# Design review: a minibinder against a Polyangium STAS/SEC14 domain-containing protein

Target sequence (possibly one domain of the protein): MIVPPENGKPPPDGGIVTPDTHTAGEHRIEREETDLFVYRFTRGTATGAHVGELSKLEKPLWDECAPIYNLVVLGEDLSIAPGAITETAKLFRASPPRTAAYVVRRFFHRTSMEFLTRMIRAFGVNMYGKVFDNEASARAWLAERRRGRNRKSVM

Starting binder, 94 residues: DKKEILLEELLFAEEVFTEAEKLLDEFKDSNSEIREPLKKAFEKYKKKLKKQQKELKKAKDDDELNKILRDFEEDLEETKDRLDEYIDEREKKK

Modelled complex:
């Protein structure tokens, strides 16, 4: 016998309940807000399989979240496996519009990621990316982008 | 220390540009207008990165290190500008 749902409203996320964290290798994703997912790639190697596994945390919510906001923190000792960025771009091709802030501490790493985010957007993946050298600035930018969704009524 | 960090950063950049070439091939239906200029740019950047790795090992002071960094940044800026123009044009057509 299935217990009837309690009298009242569905869960806040429209009836979908997901764990708030997930891991793949040394890498981690956390859901901090309804529409905010934080990826942390600390060290070792990031692969497309890692991203695919981590993204399972957000994928069930794709029909309900638009846009999706990401904070992506890349560790200083991180390597990127062959195919990882391509697989990530393919994976997110079908996602809702995405705004991503990348935290990248080293100069060449930042410059390279600025180039890649432009390529992904230029190729029609609906992802707007920006690169920062510290997490506080990245989070401030994401918060501003989220406020900017609000209607401007009299300006 | 500084040299070791920058060498690791150059190696990381080389991996990223290798991945960028794969992106071009995977999304070839979406990038036909810019594909050949980008391929040529990537080929130049990868060759230059290998040369810069050798120059970095020989660098004797911060001035030589800074020159390597400026050269890399300048080479990329032209390509970034072309990508920004392409993105802007695509978004206007929406």
């Amino acid at each position: 016998m299935i217990v009837p749902p309690e009298n009242g409203k569905p869960p806040p996320d429209g009836g979908i309940v997901t764990p708030d964290t997930h891991t793949a290798g040394e890498h981690r994703i956390e859901r901090e807000e309804t529409d905010l997912f934080v990826y942390r790639f600390t060290r070792g190697t990031a692969t497309g399989a890692h991203v695919g596994e981590l993204s399972k945390l957000e994928k069930p919510l794709w029909d309900e979240c638009a846009p999706i906001y990401n904070l992506v923190v890349l560790g200083e000792d991180l390597s990127i496996a062959p195919g990882a960025i391509t697989e990530t771009a393919k994976l997110f091709r079908a996602s809702p519009p995405r705004t991503a802030a990348y935290v990248v501490r080293r100069f060449f790493h930042r410059t390279s990621m600025e180039f890649l985010t432009r390529m992904i957007r230029a190729f029609g993946v609906n992802m707007y990316g920006k690169v920062f050298d510290n997490e506080a600035s990245a989070r401030a930018w994401l918060a501003e982008r989220r406020r900017g969704r609000n209607r401007k009524s009299v300006m | 220390d500084k040299k070791e960090i920058l060498l690791e950063e150059l190696l990381f950049a080389e991996e990223v540009f290798t991945e960028a070439e794969k992106l071009l091939d995977e999304f070839k239906d979406s990038n036909s207008e810019i594909r050949e200029p980008l391929k040529k740019a990537f080929e130049k950047y990868k060759k230059k990165l290998k040369k810069q790795q050798k120059e970095l090992k020989k660098a004797k002071d911060d001035d030589e290190l800074n020159k390597i960094l400026r050269d890399f940044e300048e080479d990329l800026e032209e390509t970034k500008d072309r990508l920004d123009e392409y993105i802007d044009e695509r978004e206007k057509k929406k």

The site is a largely hydrophobic helical surface of the target, running from Phe107 and Phe108 through Phe115 and Met119 to Phe123. Arg106, Glu114, Arg118 and Arg121 supply charges, and a loop and helix spanning Leu78 to Lys90 lie alongside. The three-helix binder meets this surface mainly with helices 1 and 3.

All structures and outcomes here come from computation, with no experiment behind them. Each mutant is built on, and compared with, the best design so far, called the template.

## 1. p.Leu38Asp/p.Phe72Lys

This mutant ranks lower than the starting design and is dropped. Binder Leu38 in helix 2 rests against target Phe123, whereas Asp38 finds no stable partner. In helix 3, Lys72 keeps the phenylalanine's contact with target Phe108 but loses Thr111. Both replacements put a charge beside an aromatic surface, and either could account for the decline.

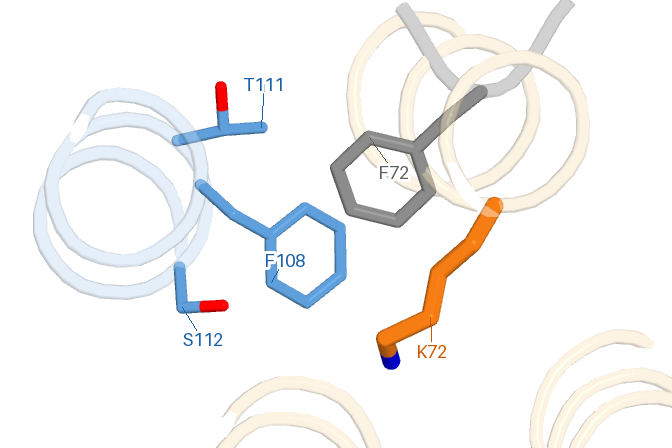
Binder p.Phe72Lys beside target Phe108, Thr111 and Ser112, with the old side chain gray, the new one orange and target residues blue. Only one of the repeated predictions is pictured each time, with dashes for its possible hydrogen bonds; only those that persist from model to model count as bonds in the text.

## 2. p.Glu9Arg/p.Val16Lys/p.Leu69Arg

Together these replacements rank lower, so the template stands. Binder Glu9 and Leu69 both lie against target Phe108, and neither arginine maintains that contact. Val16 in helix 1 touches target Ser112 and Leu116, while Lys16 retains only Leu116. Long, charged side chains seem poorly suited to this mostly nonpolar patch, though their separate effects are unknown.

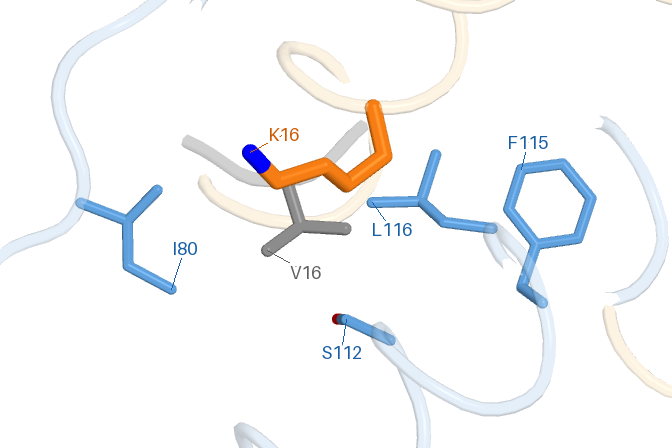
Binder p.Val16Lys with target Ile80, Ser112, Phe115 and Leu116.

## 3. p.Glu8Met

The ranking is essentially unchanged, and the replacement is not kept. Binder Glu8 only grazes target Arg106; Met8 settles against target Ser79 and Ala81 as the binder shifts position. Meanwhile, binder Glu19 loses hydrogen bonds to the target backbone at Gly83 and Ile85, so gains and losses may cancel.

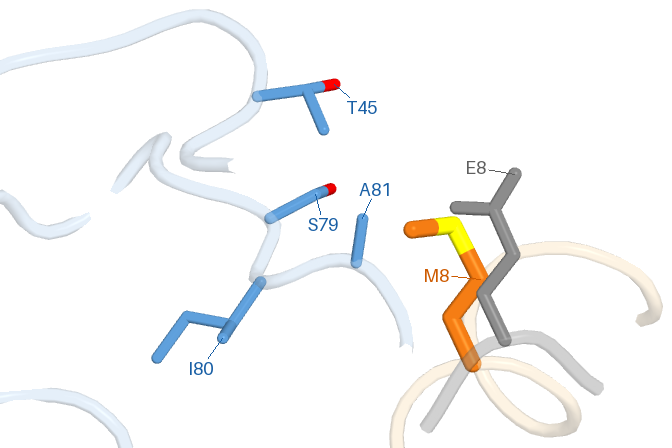
Binder p.Glu8Met near target Ser79, Ile80 and Ala81, with the old binder superimposed on the new pose.

## 4. p.Arg90Gln

This mutant ranks higher and becomes the template. Binder Arg90, late in helix 3, hydrogen-bonds to the backbone of target Ala122, while Gln90 has no lasting contact, so the local change does not explain the gain. Removing a positive charge near target Arg121 may help. Farther away, binder Glu15 gains packing on target Ser79 and a hydrogen bond to the Ile80 backbone, although binder Glu19 loses its bonds to target Thr86.

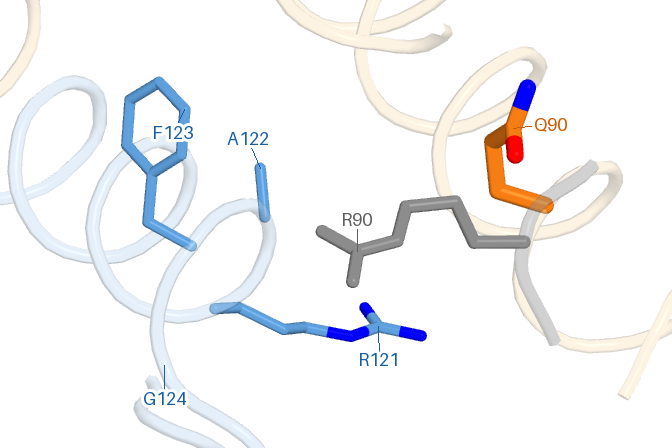
Binder p.Arg90Gln alongside target Arg121, Ala122, Phe123 and Gly124.

## 5. p.Ala13Gln/p.Leu83Asp

The pair ranks far lower and is discarded. Binder Ala13 has little contact with the target, whereas Gln13 reaches target Thr111 and hydrogen-bonds to Ser112. In helix 3, Asp83 gives up the leucine's packing on target Phe115 and Arg118, and the pose moves. Lost hydrophobic cover is a plausible cause, but so is crowding by the larger residue at binder position 13.

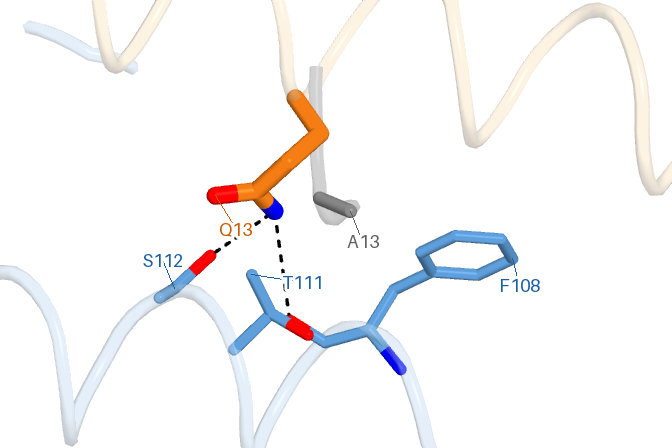
Binder p.Ala13Gln facing target Phe108, Thr111 and Ser112.

## 6. p.Ala41Val/p.Ile87Glu

These replacements leave the design ranked well below the template, which is retained. Binder Ala41 just brushes target Phe115, and Val41 makes no consistent contact. The clearer loss is in helix 3, where Ile87 lies across target Arg118, Arg121 and Ala122 but Glu87 scarcely reaches Arg118. Arginine has a hydrocarbon stem as well as a charged tip, and covering those stems may matter more here than offering an opposite charge.

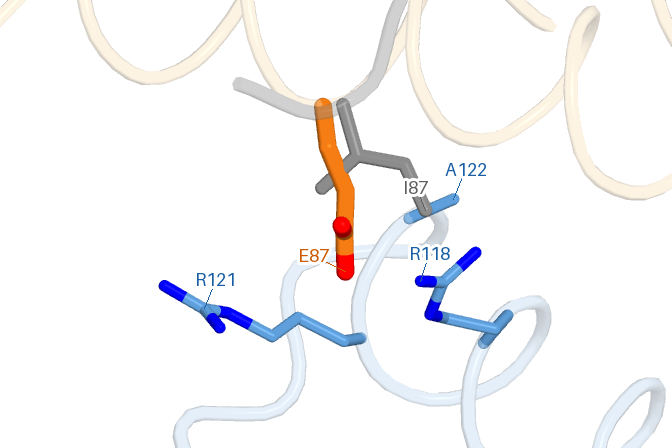
Binder p.Ile87Glu with target Arg118, Arg121 and Ala122.

## 7. p.Glu9Asp/p.Glu15Asp/p.Ser30Phe

A much lower ranking rules this mutant out. In the current template, binder Glu9 packs against target Arg106, Phe108 and His109 and hydrogen-bonds to the backbone of Phe107 and Phe108. The shorter Asp9 forms a salt bridge with Arg106 and a hydrogen bond to His109, but misses the backbone.

Binder Asp15 likewise loses the glutamate's hold on target Ser79 and Ile80. Phe30, in the binder's loop, adds packing on target Ala122 and Phe123 that serine lacks. The losses suggest that an acidic side chain's reach matters even when its charge is preserved.

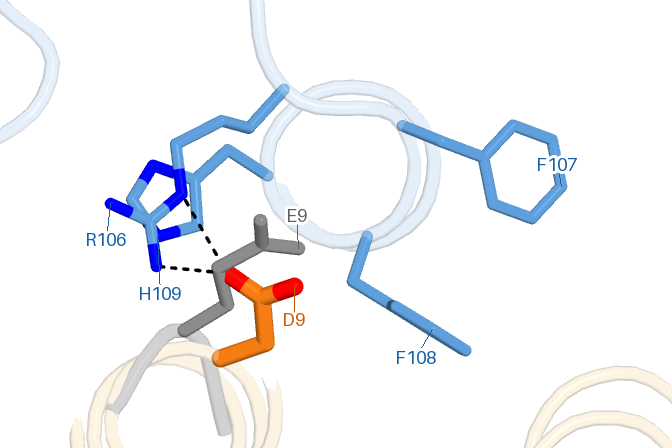
Binder p.Glu9Asp beside target Arg106, Phe107, Phe108 and His109.

## 8. p.Leu6Met/p.Glu9Asn/p.Lys80Arg

The mutant ranks far lower, and none of its replacements is kept. Binder Met6 loses the leucine's contact with target Phe108. Asn9 hydrogen-bonds to target Arg106 and His109 but, like aspartate, lacks the glutamate's backbone bonds. In helix 3, Arg80 preserves the lysine's salt bridge with target Glu114 while bringing its positive charge close to Arg118. Any of these could contribute.

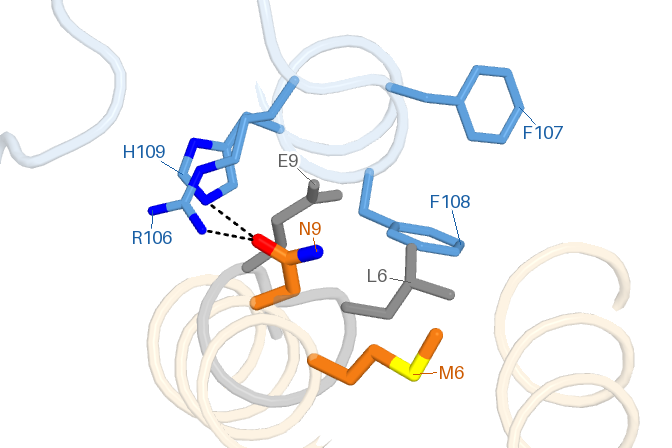
Binder p.Glu9Asn and p.Leu6Met with target Arg106, Phe107, Phe108 and His109.

## 9. p.Phe27Tyr/p.Lys80Met

Ranking higher, this pair is carried forward as the new template. In the binder's loop, Phe27 touches target Ala89, Arg93 and Phe123; Tyr27 keeps Phe123 and hydrogen-bonds to Arg93. Binder Met80 gives up the salt bridge with target Glu114, stays against Arg118 and adds Phe115. A flexible, neutral side chain plausibly suits a spot between an aromatic ring and a positive charge, but the tyrosine may share the credit.

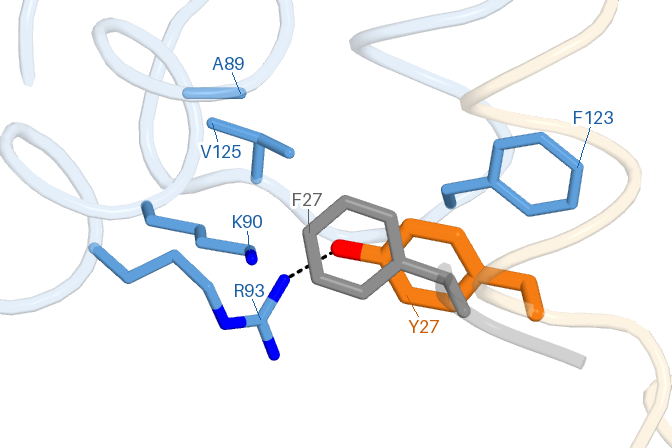
Binder p.Phe27Tyr among target Ala89, Lys90, Arg93, Phe123 and Val125.

## 10. p.Ile5Glu

This replacement ranks about level with the template and is not adopted. Near the start of binder helix 1, isoleucine and glutamate both make only glancing contact with target Arg106. No salt bridge appears, suggesting that a nearby opposite charge is not enough at this edge of the site.

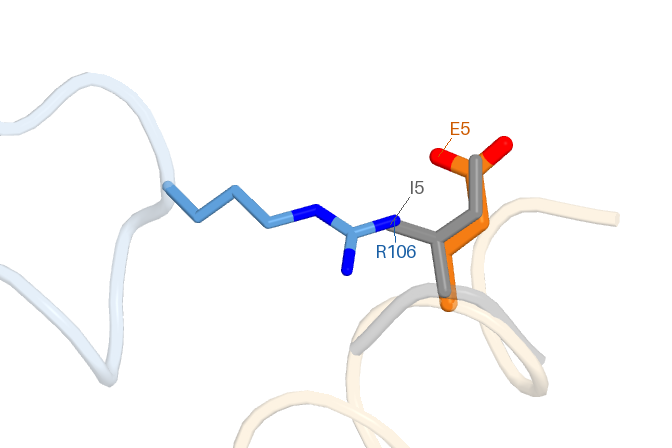
Binder p.Ile5Glu near target Arg106.

## 11. p.Phe42Trp

The tryptophan mutant ranks lower, so Phe42 stays. Both residues pack against target Phe115 from binder helix 2, and the contacts do not explain the difference. The larger ring gains no new partner and may fit less comfortably among the binder's helices.

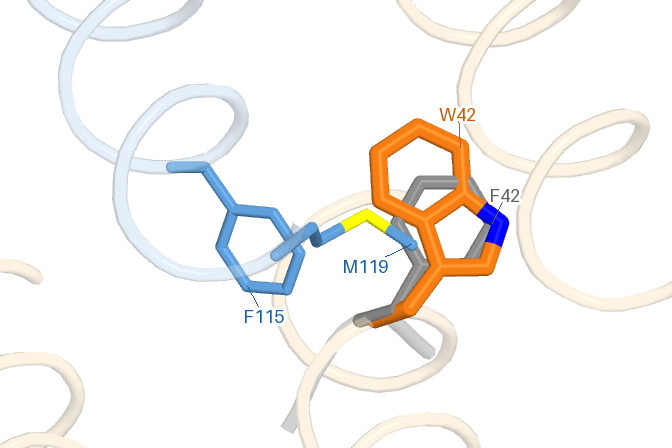
Binder p.Phe42Trp with target Phe115 and Met119.

## 12. p.Leu38Phe/p.Leu49Asn/p.Leu76Phe

The combination ranks higher and takes over as the template. Binder Phe38 keeps the leucine's contacts with target Phe115, Met119 and Phe123, and extends to Arg118 and Ala122. In helix 3, Phe76 reaches beyond the leucine's partner, target Thr111, to Glu114 and Phe115. Asn49 in helix 2 loses the leucine's contact with target Phe108. Broader aromatic coverage of the target helix is the likeliest explanation, although no replacement is tested alone.

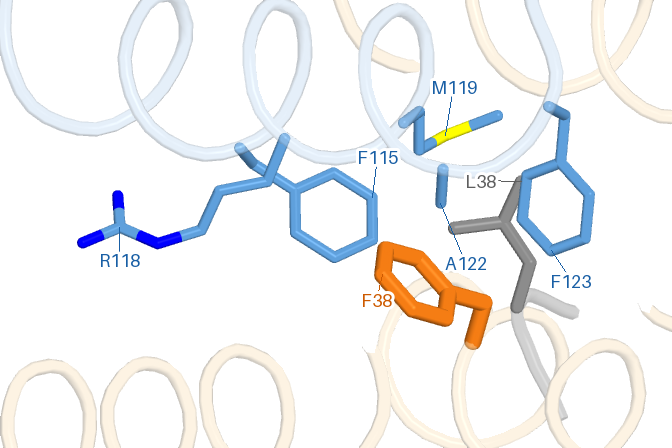
Binder p.Leu38Phe against target Phe115, Arg118, Met119, Ala122 and Phe123.

## 13. p.Met80Phe

Here the design ranks lower, and Met80 is retained. Binder Phe80 keeps the methionine's contacts with target Phe115 and Arg118 and adds Glu114, but binder Phe76 loses Glu114 at the same time. The neighbouring rings may compete for space that a flexible methionine shares more easily.

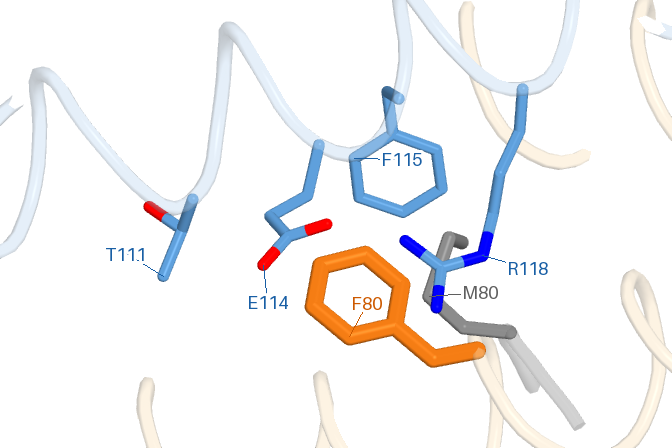
Binder p.Met80Phe beside target Thr111, Glu114, Phe115 and Arg118.

## 14. p.Glu9His/p.Ala20Met/p.Phe72Glu

This mutant ranks far below the template and is set aside. Binder His9 still touches target Phe108 but loses the glutamate's backbone hydrogen bonds. Glu72 hardly reaches target Thr111, where phenylalanine covers Phe107, Phe108 and Thr111. In helix 1, Met20 extends the alanine's contact with target Met119 to Phe115 and Leu116. The losses around target Phe108 probably dominate, leaving the methionine's own effect unknown.

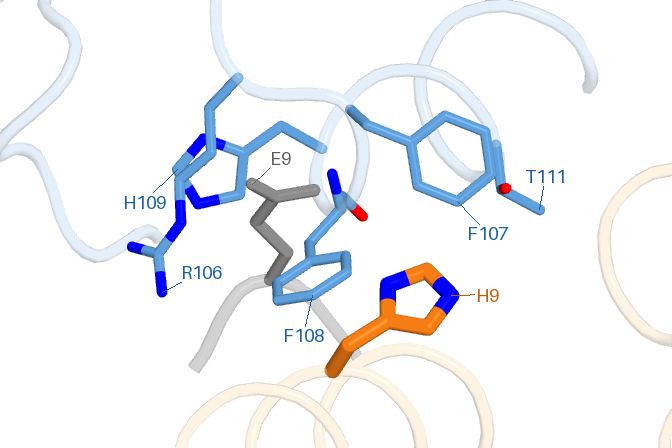
Binder p.Glu9His with target Arg106, Phe107, Phe108, His109 and Thr111.

## 15. p.Glu9Thr/p.Glu73Gln

The ranking is much lower, and the template is unchanged. Binder Gln73 rests on target Phe107 just as glutamate does. Thr9 packs against target Phe107 and Phe108 without the glutamate's backbone hydrogen bonds. The pose shifts, and binder Leu6 and Leu10 leave target Phe108, which suggests that Glu9 helps anchor this end of helix 1.

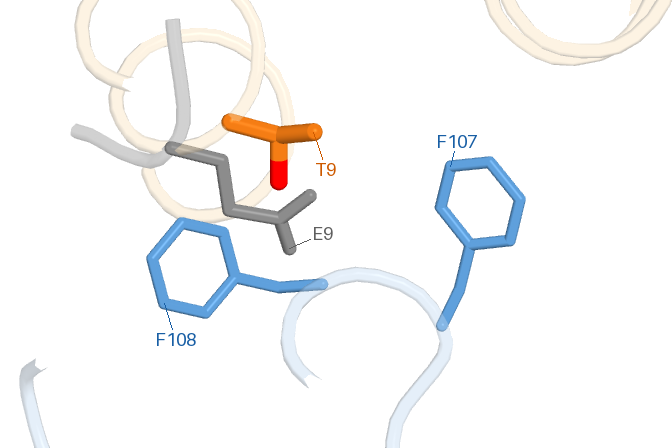
Binder p.Glu9Thr beside target Phe107 and Phe108, with the old binder superimposed on the new pose.

## The resulting design

Mutant 12 is the best overall, carrying p.Phe27Tyr/p.Leu38Phe/p.Leu49Asn/p.Leu76Phe/p.Lys80Met/p.Arg90Gln. It ranks far higher than the starting design, and its interface is predicted with confidence.

Final sequence: DKKEILLEELLFAEEVFTEAEKLLDEYKDSNSEIREPFKKAFEKYKKKNKKQQKELKKAKDDDELNKILRDFEEDFEETMDRLDEYIDEQEKKK

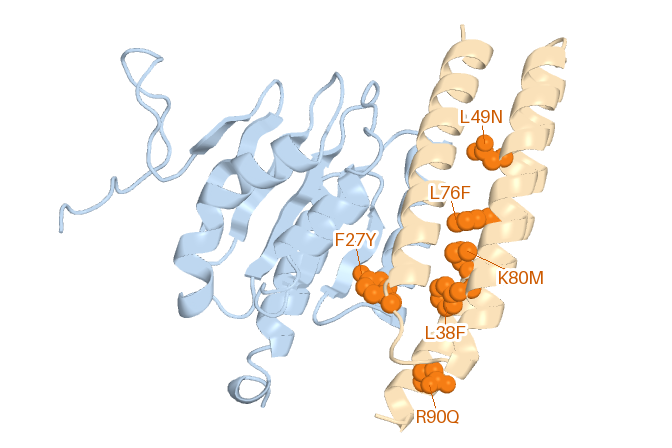
The final complex, with the target pale blue, the binder pale orange and side chains that differ from the start shown as orange spheres.

## What this target wants

The predictions favor continuous hydrophobic cover along the target helix. Binder Leu6, Leu10, Leu69 and Phe72 surround target Phe108. Binder Phe38, Phe42, Phe76, Met80 and Leu83 gather around target Phe115, while binder Tyr27 and Phe38 meet target Phe123. Binder Ile87 covers target Arg118 and Arg121.

Among polar residues, the predictions favor glutamate at binder position 9, where it reaches the backbone of target Phe107 and Phe108. Every mutant replacing it ranks lower, though each carries other replacements too. Neutral glutamine is preferred over arginine at binder position 90. In the final model, binder Glu19 also hydrogen-bonds to target Gly83 and Thr86, and binder Asp84, Asp88 and Glu91 pair with target Arg118 or Arg121.

The results argue against charges at the binder's hydrophobic positions, particularly 38, 72, 83 and 87, although that evidence comes from combined replacements. Extra bulk needs room: phenylalanines at binder positions 38 and 76 belong to the best design, but Trp42 and Phe80 each rank lower on their own.